# Fitting a nanobody to the E9imm peptide

How does a protein grip a surface that is both acidic and oily? Our target, the E9imm peptide, offers a largely helical site where carboxylates lie beside aromatic rings. A binder has to cover the rings while giving the charges either a partner or access to water.

Here is the target: MVDAAGVGRSEAVVLVQRIMDADYAAGSEADGWLDTLEGTLGCPSGYLSDLIFWPADGELSADEVVEKALAYRPVAL

And here is the starting nanobody: QVQLVESGGGLVQAGASLRLSCAASGSIDSDAYIIMGWYRQAPGKQRELVAAIGSGRGRTNYADSVKGRFTISRDRAKNMVYLQMNSLKPEDTAVYYCNFRAFLGGEVYDSWGQGTQVTVSS

Computed backbone of the complex, before any changes:
């Protein structure tokens, strides 16, 4: 279920998949989706793009990317 | 096709700085999501990511080994990307390659430069 704050988990997976597939007519759409996802999933700027474009452990599914973003925990000082 | 021309490599002493430049030219759809960056390859090693920067907000990624020493930046108007390399170490010695990736309309385009040598002597 999508709450009033915008993007739910399943919608986040769809957006990640579209970014992975280059499924847009303008790159500004992908940039805006990355902004939305970062805000909704609570991960720092660049975290999602690293998982999508430079995966350390090999290619991830869109679902795995969203799962990792939701599990993000900042490193304690 | 996108052509990439690197410049700025050379031989320097440890602790010095260099700035690499990469110019992209050719047929680029201005609506694409574009990632430009630098990879490097030392003899006998695999090519590794050094730094990359995306279009839009300019999201960056850096290899752990260069964080705090290298800075990637972009001049959108000129289709240029730069790598400022400070506090250079002998282990930074490698051929540095510019990379261009574009994403649009269900397609991904990937192009590489010919490379520029960076040699850091102790």
């Amino acid at each position: 279920m999508v709450d009033a704050a915008g993007v739910g988990r399943s919608e986040a997976v769809v957006l990640v998949q579209r970014i992975m597939d280059a499924d847009y007519a303008a790159g500004s759409e992908a940039d805006g989706w990355l902004d939305t996802l970062e805000g909704t999933l609570g991960c720092p700027s660049g975290y999602l793009s690293d998982l999508i474009f430079w995966p350390a452990d090999g290619e991830l599914s869109a679902d795995e990317v969203v799962e990792k973003a939701l599990a993000y925990r900042p490193v304690a000082l | 096709q996108v052509q990439l021309v690197e410049s700025g490599g050379g031989l320097v002493q440890a602790g010095a700085s260099l700035r690499l430049s990469c110019a992209a030219s050719g047929s680029i759809d201005s609506d694409a999501y574009i990632i430009m960056g630098w990879y490097r390859q030392a003899p006998g090693k695999q090519r590794e990511l050094v730094a990359a920067i995306g279009s839009g907000r300019g999201r960056t990624n850096y290899a752990d080994s260069v964080k705090g020493r290298f800075t990637i930046s972009r001049d959108r108007a000129k289709n240029m990307v730069y790598l400022q390399m400070n506090s250079l170490k002998p282990e930074d010695t490698a051929v540095y390659y510019c990379n261009f990736r574009a994403f649009l309309g269900g397609e991904v385009y990937d192009s590489w430069g010919q490379g520029t040598q960076v040699t850091v002597s102790s």

Residues are numbered sequentially along each chain, without an antibody numbering scheme. Every structure we discuss, and every gain or loss, comes from computation rather than measurement. Each design makes one edit to the template, meaning the best binder so far.

## 1. G106R

We begin in CDR3, where the binder's Gly106 forms a backbone-to-backbone hydrogen bond with target Ala22. With arginine here, predicted binding is reduced. No reliable pose emerges, so we can only infer that a long side chain suits this close backbone approach poorly.

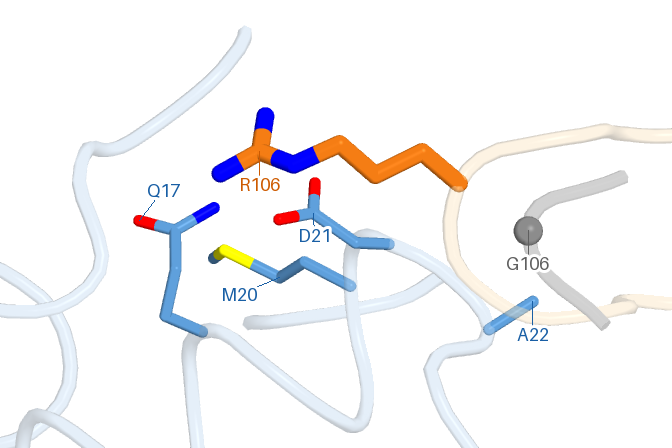
G106R, laid onto the template's pose near target Met20, Asp21 and Ala22, with the old side chain gray, the new one orange and target residues blue. Only one of the repeated predictions is pictured each time, with dashes for its possible hydrogen bonds; only those that persist from model to model count as bonds in the text.

## 2. G105N

Next door, the binder's Gly105 pairs its backbone with those of target Ala22 and Tyr24. We put in asparagine, and the modelled interface improves. The same hydrogen bonds remain, so contacts do not explain the gain. Perhaps asparagine, which accommodates many glycine-like turn shapes, steadies the loop. G105N joins the template.

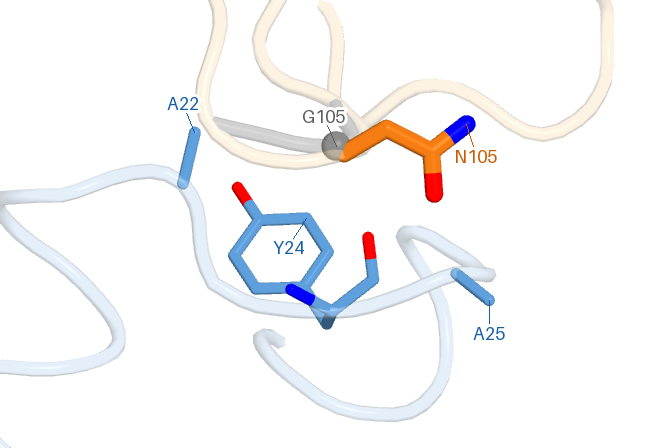
G105N beside target Ala22, Tyr24 and Ala25.

## 3. R57Y

In CDR2, Arg57 packs against target Asp35 and forms a salt bridge with it, while its backbone hydrogen-bonds to target Asp31. Tyrosine in its place has a strongly negative predicted effect. The binder has no dependable placement, plausibly because a neutral ring cannot supply the positive charge this acidic patch favors.

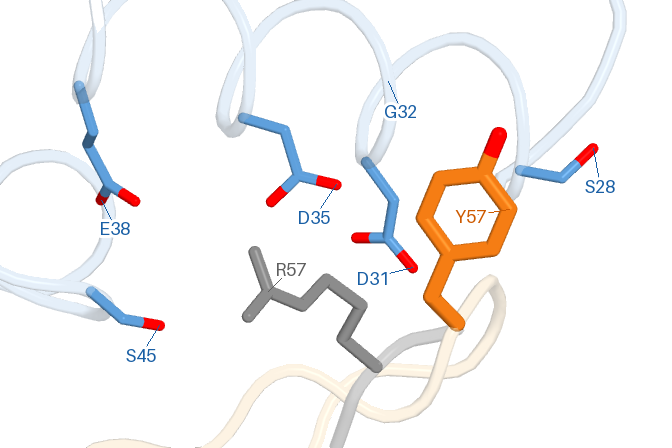
R57Y near target Asp31, Asp35 and Glu38.

## 4. I35T

Now to CDR1, where Ile35 rests against target Phe53 and Trp54. When it becomes threonine, predicted binding is reduced. Threonine still touches both rings, but binder Tyr39 loses its hydrogen bond to target Trp54, and binder Tyr33 loses contact with target Ala30. A smaller, more polar side chain probably supports this aromatic patch less well.

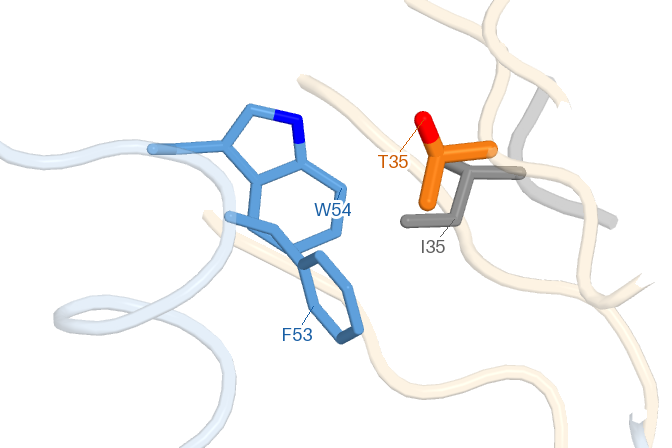
I35T with target Phe53 and Trp54.

## 5. N61L

Asn61 of CDR2 hydrogen-bonds to target Asp50 and packs against both that residue and Trp54. With leucine, the modelled interface deteriorates. The packing survives, but the hydrogen bond goes, and a new one from binder Arg59 to the backbone of target Asp31 does not make up the difference. The likely cost is placing hydrocarbon against a carboxylate.

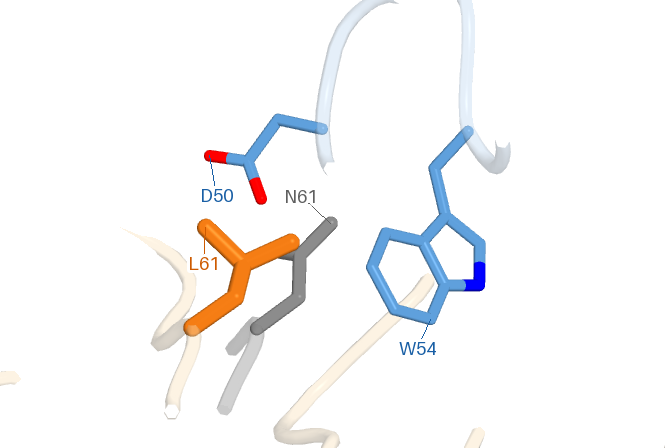
N61L with target Asp50 and Trp54.

## 6. G56T

Gly56, also in CDR2, only grazes target Asp31. We try threonine, and the predicted effect is negative. Threonine does hydrogen-bond to that aspartate, but binder Arg57 loses its own backbone bond there and its packing on target Asp35. Binder Tyr39 also loses its bond to target Trp54. The added side chain seems to disturb the wider fit.

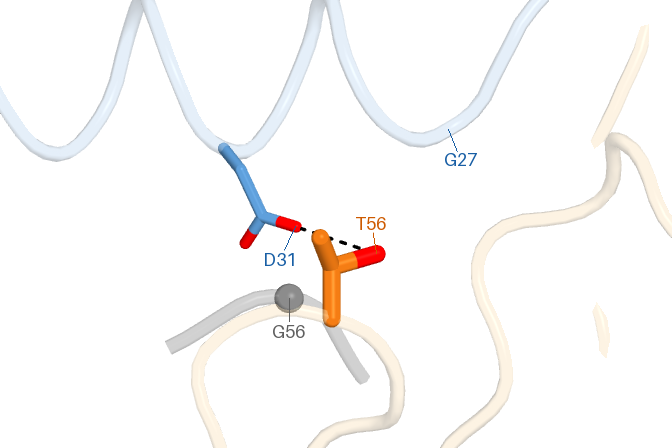
G56T near target Gly27 and Asp31.

## 7. D31F

The binder has an Asp31 of its own, in CDR1, whose backbone hydrogen-bonds to that of target Gly27. Changing it to phenylalanine greatly reduces predicted binding and leaves the pose uncertain. A backbone bond does not itself require aspartate, so the side chain may help shape the loop.

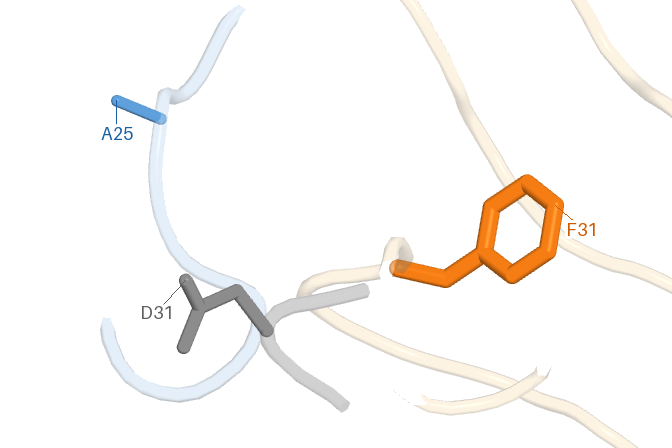
D31F, laid onto the template's pose near target Ala25.

## 8. T60D

Thr60 of CDR2 lightly brushes target Asp50. With aspartate there, the modelled interface deteriorates. The new residue makes no lasting contact with the target. Binder Tyr39 and Arg101 gain packing on target Trp54, while binder Arg57 loses its backbone bond to target Asp31. Repulsion from the acidic surface is a reasonable guess at the cause.

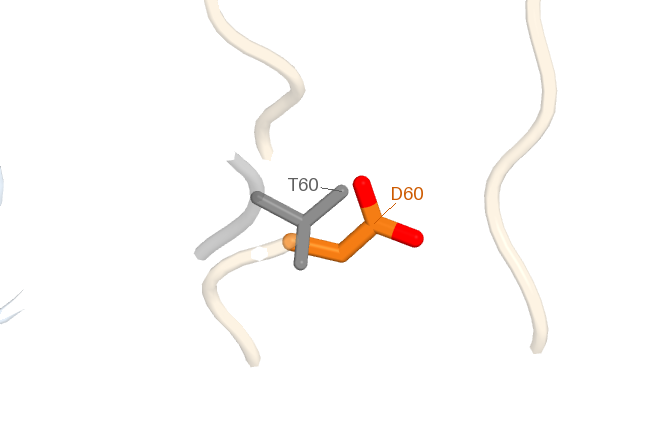
Close-up of T60D, with no target residue near enough to draw.

## 9. I35E

We return to binder Ile35, against target Phe53 and Trp54, and try glutamate. The predicted effect is strongly negative, and no convincing complex forms. Burying a charge against those rings would be costly. Taken with the threonine result, this suggests that the position needs a nonpolar side chain.

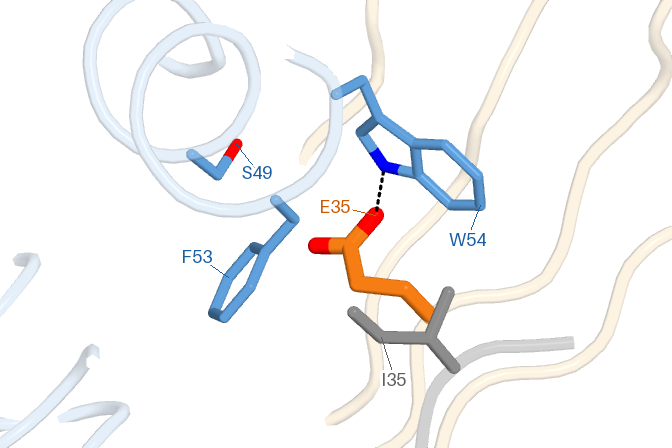
I35E near target Ser49, Phe53 and Trp54.

## 10. R57I

Here isoleucine replaces binder Arg57, the salt-bridge partner of target Asp35. Predicted binding is sharply reduced, with no trustworthy pose. An aromatic and an aliphatic replacement have now fared alike, which points to arginine's charge and reach as the useful features.

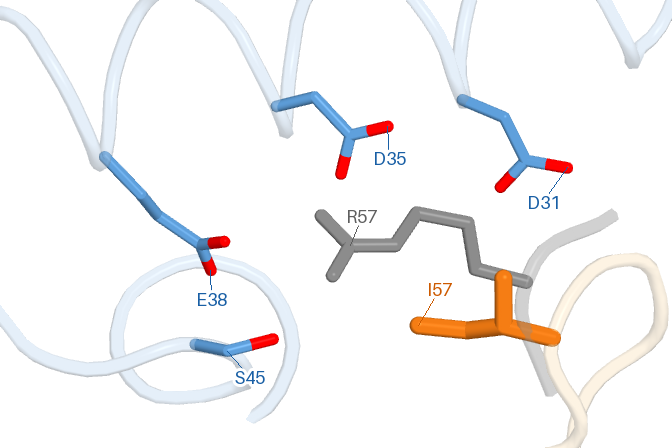
R57I near target Asp31, Asp35 and Glu38.

## 11. S55A

Ser55 in CDR2 makes only glancing contact with target Asp31. Alanine removes its hydroxyl, and the modelled interface deteriorates severely. The docking becomes unreliable. So faint a contact does not explain this, and the cause may lie in the conformation of the loop.

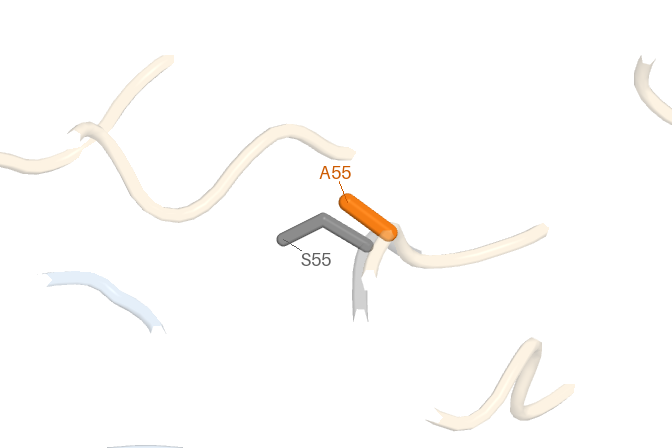
Close-up of S55A, with no target residue near enough to draw.

## 12. A32L

Ala32 in CDR1 just reaches target Gly27. Enlarging it to leucine has a large negative predicted effect. There is no settled pose to inspect, but leucine may need more room than is available where CDR1 meets the target backbone.

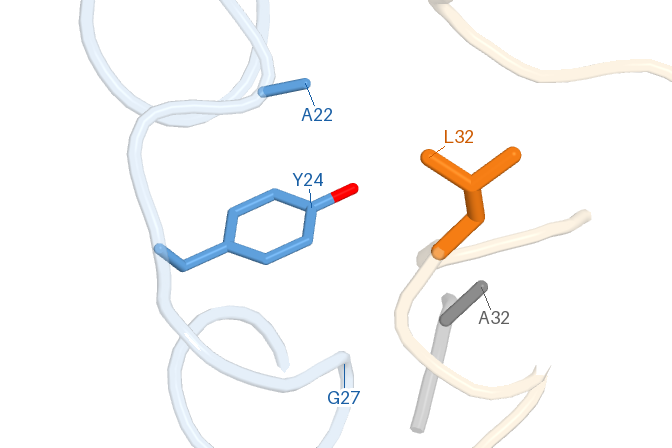
A32L near target Ala22, Tyr24 and Gly27.

## 13. Y33I

Tyr33 of CDR1 spreads across target Tyr24, Gly27, Ala30, Asp31 and Phe53. With isoleucine, predicted binding is heavily reduced, and the binder's position is unresolved. Being hydrophobic is apparently not enough: a short, branched side chain probably cannot cover the surface that the flat ring does.

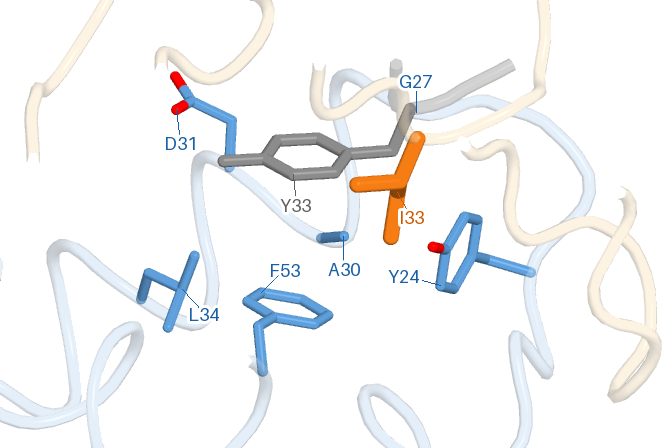
Y33I, laid onto the template's pose among target Tyr24, Gly27, Ala30, Asp31, Leu34 and Phe53.

## 14. G56S

Back at binder Gly56, at the fringe of target Asp31, we try serine. The modelled interface deteriorates badly, yielding no credible pose. Both serine and threonine fall behind glycine, suggesting that the loop needs glycine's backbone freedom. Size alone cannot account for it, since the smaller serine fares worse.

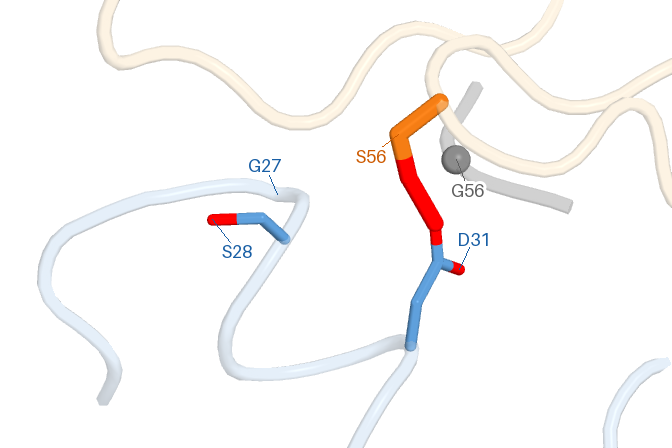
G56S near target Gly27, Ser28 and Asp31.

## 15. S55G

Binder Ser55, which skims target Asp31, now becomes glycine. Predicted binding is greatly improved. Glycine itself still scarcely meets the target, but its neighbors adjust. The backbone bond to target Asp31 passes from binder Arg57 to Gly56, Arg57 loses its packing on target Asp35, and binder Tyr33 gains packing on target Leu34.

Since alanine also lacks the hydroxyl and was strongly disfavored, the likely benefit is a backbone shape that glycine adopts more easily. S55G joins G105N in the template.

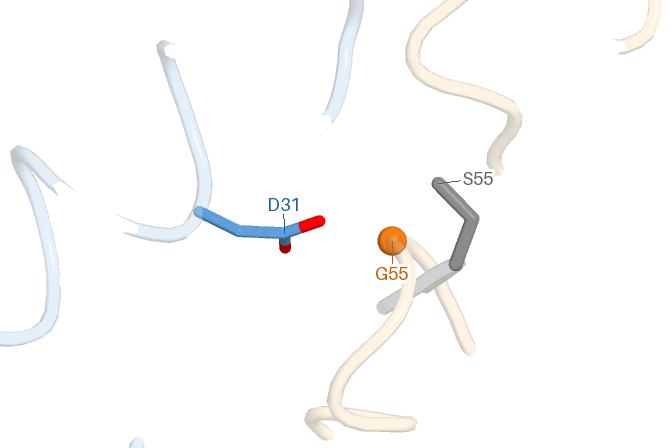
S55G with target Asp31.

## 16. D31L

On this template, leucine replaces binder Asp31, whose backbone still bonds to target Gly27. The predicted effect is strongly negative, with no well-defined pose. As with phenylalanine, a hydrophobic side chain may unsettle a loop position better suited to a small polar one.

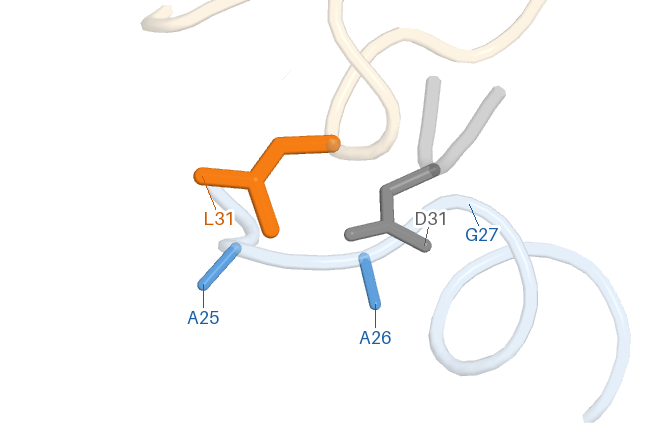
D31L, laid onto the template's pose near target Ala25, Ala26 and Gly27.

## What this target wants

The best design is S55G/G105N, with a confidently modelled interface and greatly improved predicted binding relative to the start.

Here is its sequence: QVQLVESGGGLVQAGASLRLSCAASGSIDSDAYIIMGWYRQAPGKQRELVAAIGGGRGRTNYADSVKGRFTISRDRAKNMVYLQMNSLKPEDTAVYYCNFRAFLNGEVYDSWGQGTQVTVSS

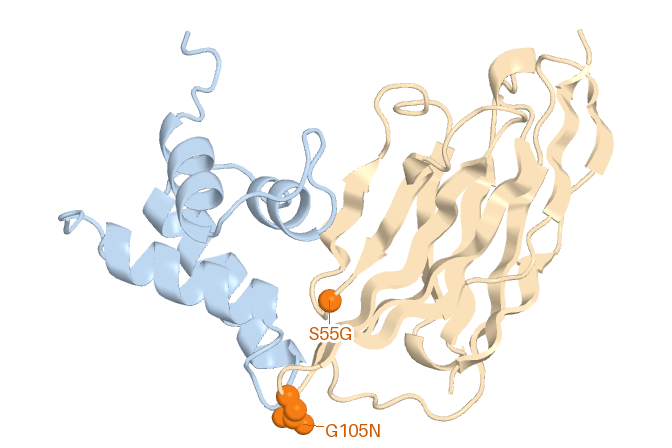
The final complex, with the target pale blue, the binder pale orange and side chains that differ from the start shown as orange spheres.

The predictions favor nonpolar cover for the target's rings. Binder Tyr33 supplies a broad aromatic face toward target Tyr24 and Phe53, and binder Ile35 packs on target Phe53 and Trp54. The binder's Tyr39, Leu49 and Ala52 also meet that tryptophan, though they were never varied.

At the acidic helix, the predictions favor long, positive side chains. Binder Arg57 pairs with target Asp35, and the untested binder Arg59 with target Asp31, Asp35 and Glu38. Near target Asp50, the binder does better with neutral, polar Thr60 and Asn61, although the final model lacks Asn61's hydrogen bond.

Backbone fit appears to matter too. The models prefer glycine at binder positions 55, 56 and 106, asparagine at 105, and alanine at 32. These choices let CDR2 hydrogen-bond to target Asp31 while CDR3 pairs with the backbone of target Ala22 and Tyr24.

On the binder, the predictions argue against bulk at those close approaches, hydrophobic replacements for Asp31 or Asn61, polarity at 35, negative charge at 60, and losing the ring at 33 or the charge at 57.